Q: The target is the molybdopterin synthase sulfur carrier subunit from Pseudomonadota.

Target sequence: MINVLFFAQVRELVGSAGLTVDGEYATVEALRAALAAKGERWTLALESGRLLAAVNQTLVSPQHPLHSGDEVAFFPPVTGG

Starting minibinder: MEEKPLTREEAYAEIDRLKKKDPARLLLVPVIDDNGNTSYWAIFDNEDGSSIYIIIAEDSVFLYIMR

Backbone model:
């Protein structure tokens, strides 16, 4: 079970602050892709080129492994400066 | 996007205030760029859809409001 959180524009596009997923996902990218497939606004919100991810409050690459009990946050980068 | 500089003391005080206001809306994460430079990001989502970013870098501290 993974606790997923969405911040900033990602939260606004998805329409939710988060969810819990029970599936087994090997990496952050596997989780992102599964969530992106849920519908059009999910695909837009989680577009890989505009998305950062943190696992347990540490910024990670899409290849970072996931384990049961992890907290995964998705958020956009800052574009100013 | 609105931005203003802060001191480190002001940034930490604001992070503490946001944490007390609603810790579930606050993300705290270190960010390392391609050159190995580290910054600390605090992202807080207001109920009106705007977001506060507090970015604490080695030489600068800024607060951004993103609508």

All complexes here are computed models, so every binding outcome is a prediction, not a measurement.

What happens with glycine in place of the binder's Ile43 and tryptophan in place of its Asp45?

A: Ile43 rests against target Phe7 and Phe75. Asp45 touches target Phe7, forms a salt bridge with Arg11 and hydrogen-bonds to the Ala8 backbone. The variant ranks far lower than the starting design, which remains the baseline. The model cannot place it reliably; lost packing at 43, crowding at 45 or both could be responsible.

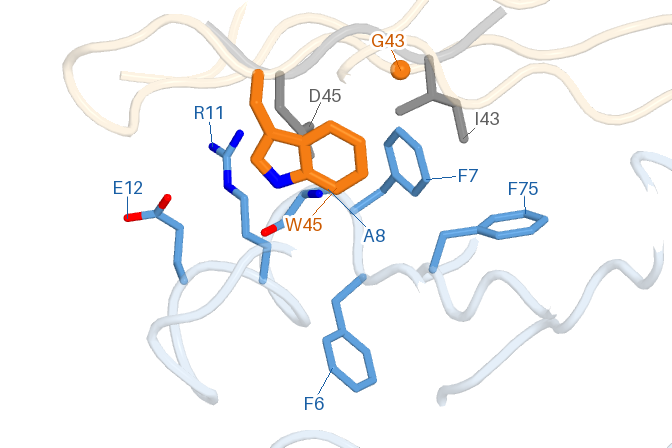
Glycine in place of Ile43 and tryptophan in place of Asp45, overlaid on the baseline pose, with old side chains gray, new ones orange and target residues, including Phe7, Arg11 and Phe75, blue. Each close-up shows one of several predicted models, with close polar atoms joined by dashes; the discussion ignores those that don't recur across predictions.

Q: What about methionine in place of Tyr53?

A: Tyr53 contacts target Ala8 and Val78 and hydrogen-bonds to the Pro76 backbone. Predicted binding is reduced. No dependable pose emerges, but methionine has neither the ring nor the hydroxyl, and either loss could matter.

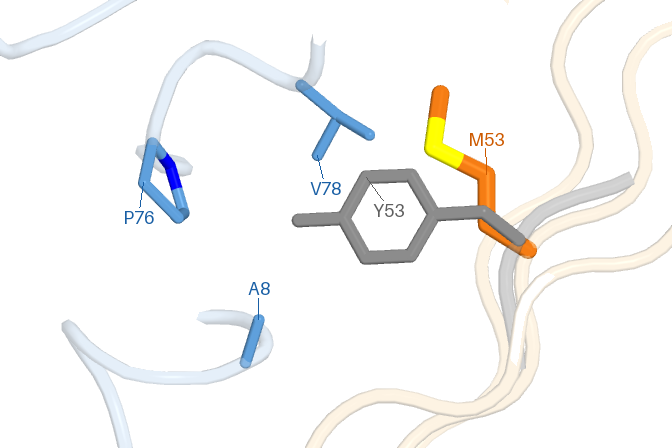
Methionine in place of Tyr53, beside target Ala8, Pro76 and Val78.

Q: And tyrosine in place of Ile43, with tryptophan in place of Ile55?

A: Ile43 meets target Phe7 and Phe75, while Ile55, on the next binder strand, meets target Val78. This variant underperforms badly in silico, and its placement is uncertain. One or both rings may be too large for the space available.

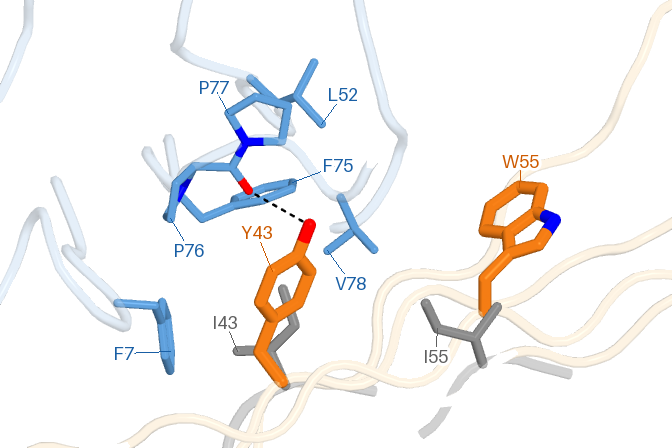
Tyrosine in place of Ile43 and tryptophan in place of Ile55, near target Phe7, Phe75 and Val78.

Q: How does arginine in place of Met1 fare alongside alanine in place of Asp45?

A: Met1 has no consistent partner, whereas Asp45 makes its polar links to target Ala8 and Arg11. Predicted binding is essentially unchanged, and the baseline stays. Ala45 loses those links but still touches target Phe7 and Arg11, and Arg1 hydrogen-bonds to the backbone of target Thr79. The salt bridge seems dispensable, unless the new bond offsets its loss.

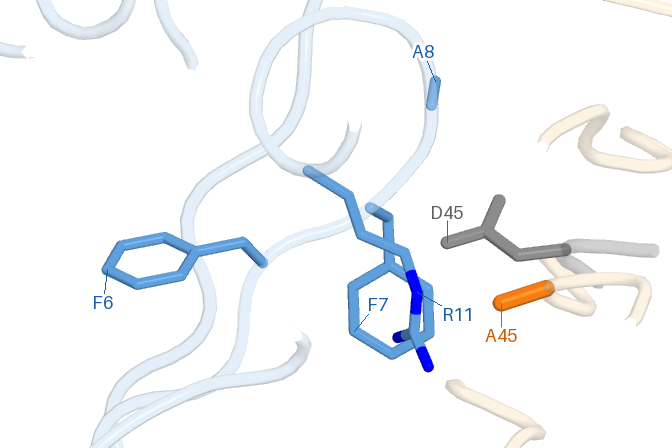
Alanine in place of Asp45, beside target Phe7, Ala8 and Arg11.

Q: What does tyrosine in place of Phe44 do?

A: Phe44 makes no lasting contact with the target. The substitution is predicted to be tolerated, with no real gain, and is not kept. Tyrosine finds no partner either. Side chains alternate sides along a strand, so with 43 and 45 facing the target, 44 probably points away.

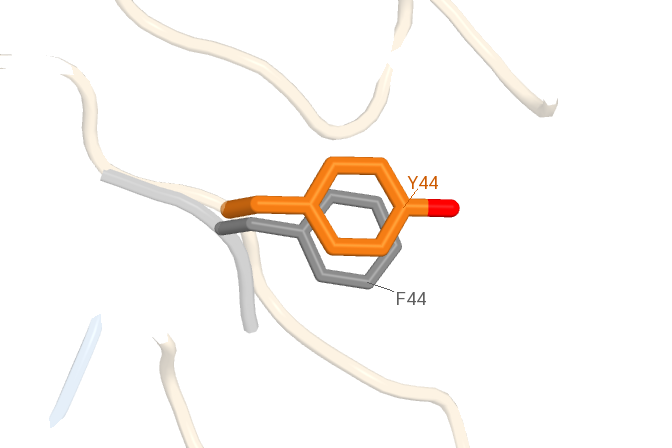
Tyrosine in place of Phe44, with no target residue near enough to draw.

Q: And lysine in place of Leu27?

A: Leu27, on the binder's second strand, nestles against target Phe7, Ala73 and Phe75. By the model, the variant is far less likely to bind. It has no convincing pose, plausibly because burying a charge in that nonpolar patch is costly.

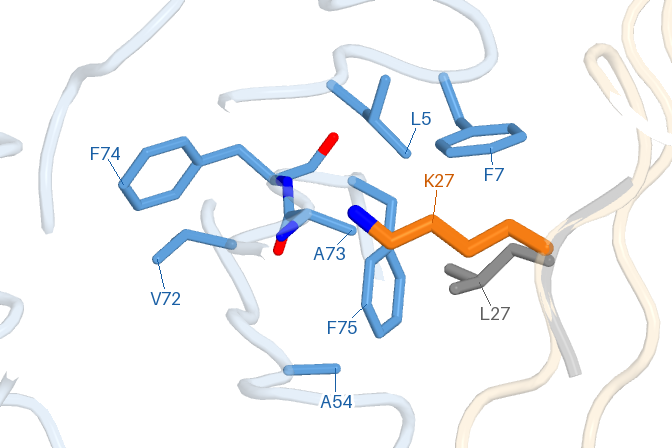
Lysine in place of Leu27, overlaid on the baseline pose near target Phe7, Ala73 and Phe75.

Q: What comes of alanine in place of Val31?

A: Val31, further along that strand, touches target Leu59. The variant outperforms the starting design in silico and becomes the baseline. Ala31 keeps the contact, binder Val29 now reaches target Ala54, and binder Trp41 loses target Pro77 and Val78. A smaller side chain may let the strand settle closer.

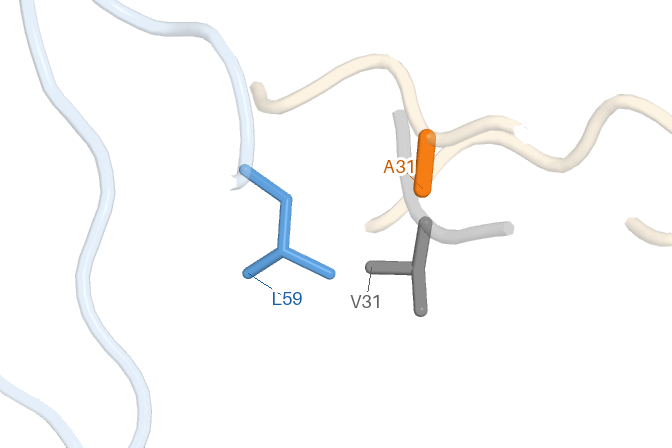
Alanine in place of Val31, beside target Leu59.

Q: With Ala31 carried forward, what about glycine in place of Leu27 and alanine in place of Leu28?

A: Leu27 covers target Phe7, Ala73 and Phe75, while Leu28 only grazes target Gln57. Predicted binding is greatly reduced, and the model settles on no clear arrangement. Emptying the nonpolar patch is the likelier cause, though the two substitutions are not separated.

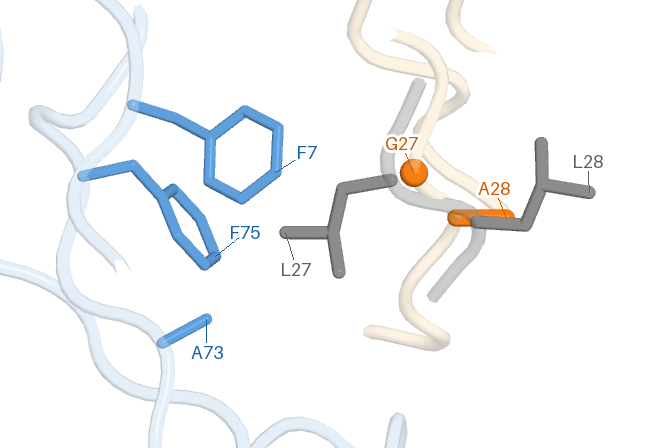
Glycine in place of Leu27 and alanine in place of Leu28, overlaid on the baseline pose near target Phe7, Ala73 and Phe75.

Q: How about leucine in place of Met1 and lysine in place of Leu28?

A: In this baseline Met1 lies against target Val78, and Leu28 skims target Gln57. The variant ranks lower. Leu1 holds no stable contact, and Lys28 stays just as marginal as leucine. The lost packing may count, or lysine may disturb the binder's own fold.

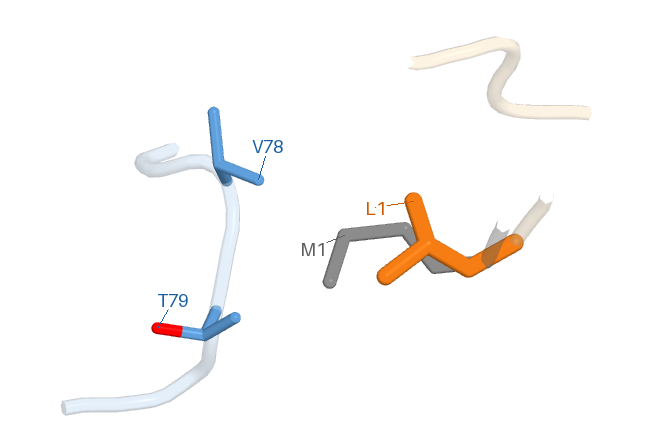
Leucine in place of Met1, with target Val78 and Thr79.

Q: And aspartate in place of Asn46, with histidine in place of Tyr64?

A: The Asn46 backbone hydrogen-bonds to target Arg11, and Tyr64, on the fifth strand, leans on target Val78. This pair underperforms in silico. Asp46 loses the bond, while His64 still reaches the valine. Either the missing bond or the smaller, more polar ring could explain it.

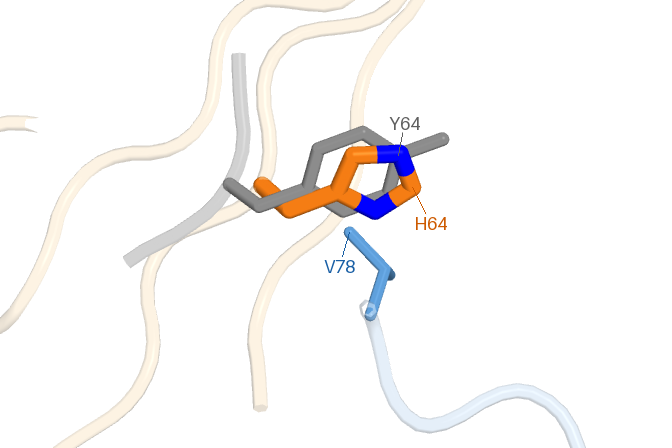
Histidine in place of Tyr64, beside target Val78.

Q: What happens with proline in place of Leu27?

A: That replaces the side chain lying on target Phe7, Ala73 and Phe75, and is predicted to be severely damaging. No trustworthy pose results. Proline suits strands poorly, and like lysine and glycine it probably cannot supply leucine's nonpolar fit.

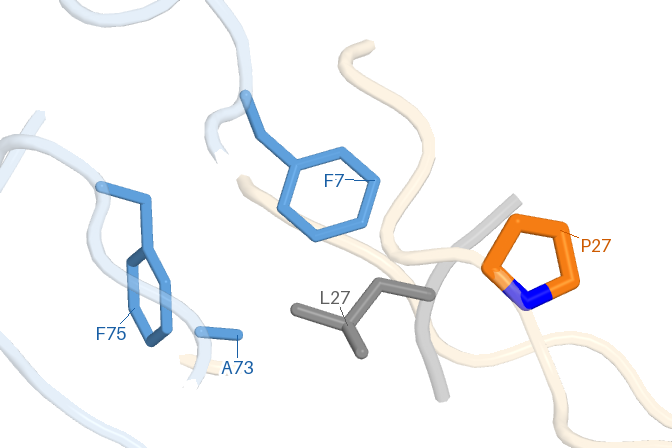
Proline in place of Leu27, near target Phe7, Ala73 and Phe75.

Q: And leucine in place of Arg25?

A: Arg25 sits in a binder loop, close to the similarly positive target Arg11. The variant is less likely to bind, by the model. Leu25 removes that apparent repulsion and just brushes target Phe7, so the contacts do not explain the decline.

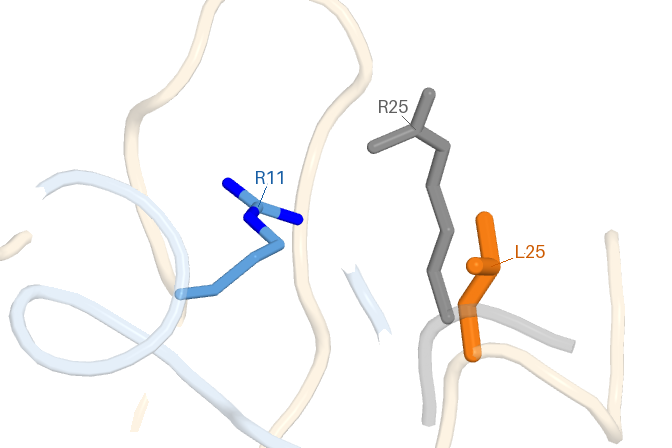
Leucine in place of Arg25, near target Arg11.

Q: What about lysine in place of Arg25 together with phenylalanine in place of Asp45?

A: Both original residues lie near target Arg11, with Asp45 forming the salt bridge and also contacting target Phe7 and Ala8. The variant ranks far lower and cannot be positioned with confidence. Lysine preserves the charge, so suspicion falls more on the bulky ring.

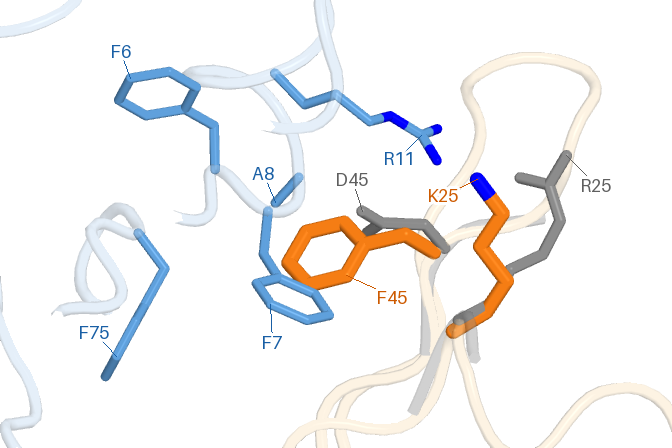
Lysine in place of Arg25 and phenylalanine in place of Asp45, overlaid on the baseline pose near target Phe7, Ala8 and Arg11.

Q: What if phenylalanine in place of Asp45 comes with lysine in place of Arg67?

A: Asp45 has those same partners, and the binder's terminal Arg67 hardly reaches target Gln9. Predicted binding is sharply reduced, again without a reliable pose. Every variant with an aromatic residue at 45 falls far while the alanine variant holds level, suggesting a size limit, although each carries a second substitution.

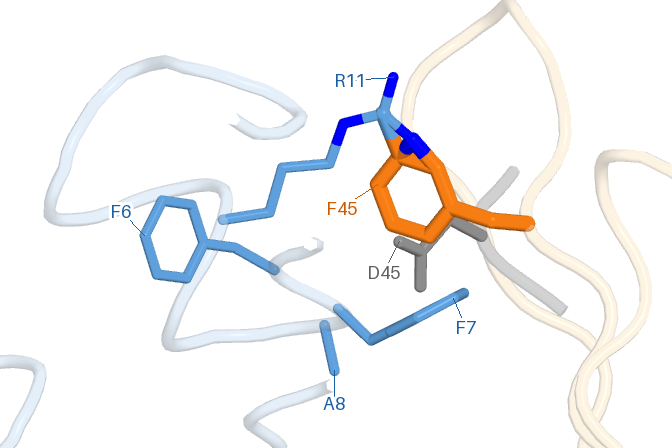
Phenylalanine in place of Asp45, beside target Phe7, Ala8 and Arg11.

Q: How do aspartate in place of Arg25 and leucine in place of Trp41 fare?

A: Arg25 neighbors target Arg11, and Trp41, on the third strand, covers target Leu52 and Phe75. The combination is predicted to be highly damaging, leaving the bound arrangement unresolved. Leucine may be too small to replace tryptophan, but the earlier cost of replacing Arg25 alone means either could contribute.

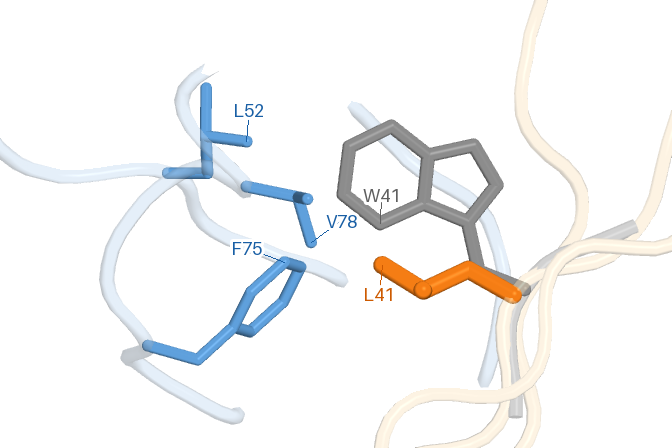
Leucine in place of Trp41, near target Leu52, Phe75 and Val78.

Q: And isoleucine in place of Val29, with lysine in place of Pro30?

A: Val29 contacts target Ala54, Thr58 and Leu59, while Pro30 only skirts target Gln57, Thr58 and Leu59. The variant ranks far higher and becomes the baseline. Ile29 adds target Phe75 to valine's contacts, and Lys30 forms backbone-to-backbone hydrogen bonds with target Gln57 and Leu59. Binder Trp41 gains target Leu59, and binder Met66 takes over from Ile55 against target Val78.

Proline has no backbone NH, so replacing it plausibly lets the strand pair with the target, while isoleucine fills more nonpolar space. Neither substitution can be credited alone.

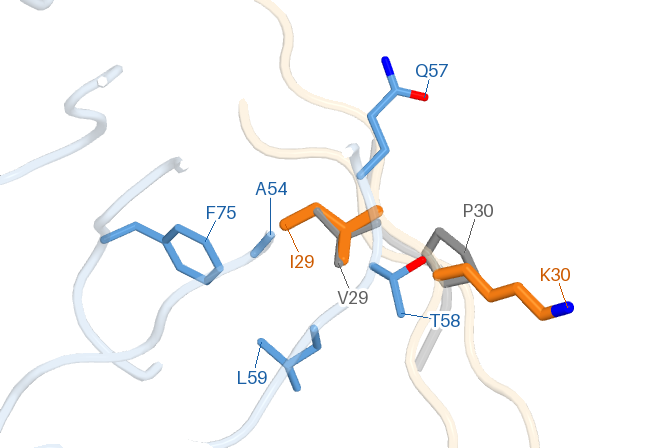
Isoleucine in place of Val29 and lysine in place of Pro30, beside target Ala54, Gln57, Thr58, Leu59 and Phe75.

Q: Keeping both, what does glutamine in place of Tyr64 do?

A: Tyr64 still rests on target Val78. The variant underperforms heavily in silico. Gln64 hydrogen-bonds to the backbone and side chain of target Thr79 but leaves Val78, as do binder Met1 and Met66, although Ile55 returns there. The new bonds apparently cannot repay the lost nonpolar cover.

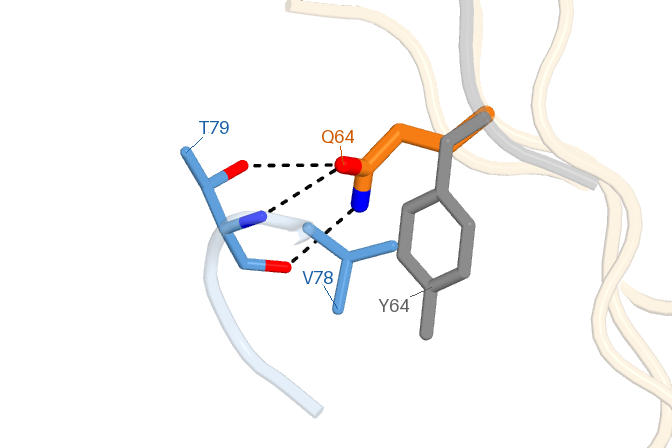
Glutamine in place of Tyr64, beside target Val78 and Thr79.

Q: What about phenylalanine in place of Ile29 and isoleucine in place of Ala31?

A: Ile29 meets target Ala54, Thr58, Leu59 and Phe75, and Ala31 shares that leucine. By the model, this variant is much less likely to bind. Phe29 trades target Thr58 for Gln57, and Ile31 keeps target Leu59. Binder Trp41 shifts from target Leu52 and Leu59 to Val78, which binder Met1 leaves, while Lys30 gains target Thr58. Extra bulk at either position may push the neighbors out of place.

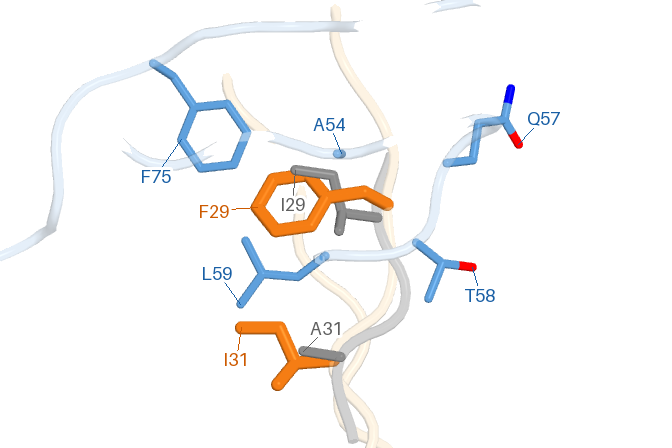
Phenylalanine in place of Ile29 and isoleucine in place of Ala31, near target Ala54, Gln57, Leu59 and Phe75.

Q: Which design ranks highest overall?

A: The one with isoleucine in place of Val29, lysine in place of Pro30 and alanine in place of Val31. It ranks far higher than the start, and its interface is confidently predicted.

Its sequence: MEEKPLTREEAYAEIDRLKKKDPARLLLIKAIDDNGNTSYWAIFDNEDGSSIYIIIAEDSVFLYIMR

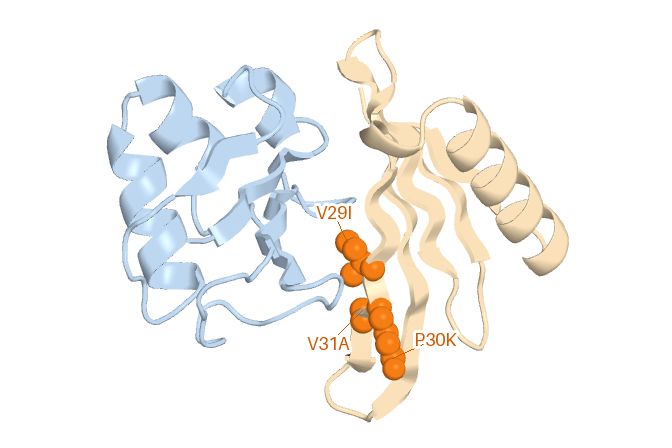
The whole final complex, with the target pale blue, the binder pale orange and side chains that differ from the start as orange spheres.

Q: So what does this target want from a binder?

A: The predictions favor a sheet presenting well-fitted nonpolar side chains. Binder Leu27 and Ile43 cover target Phe7 and Phe75, while Ile29 and Trp41 extend that cover from target Phe75 to Leu59. They also favor a small residue at binder position 31 and a backbone at 30 free to hydrogen-bond with target Gln57 and Leu59. Around target Val78, they prefer tyrosine at binder positions 53 and 64, the former also bonding to the backbone of target Pro76.

They disfavor charge or proline at binder position 27, exchanging Tyr64's packing for polar contacts, and removing Arg25 merely because its charge looks misplaced. With less certainty, since the substitutions come in pairs, they argue against shrinking 27, 41 or 43 and against aromatic rings at 29, 43 or 45. At 45, staying compact appears to matter more than keeping the salt bridge.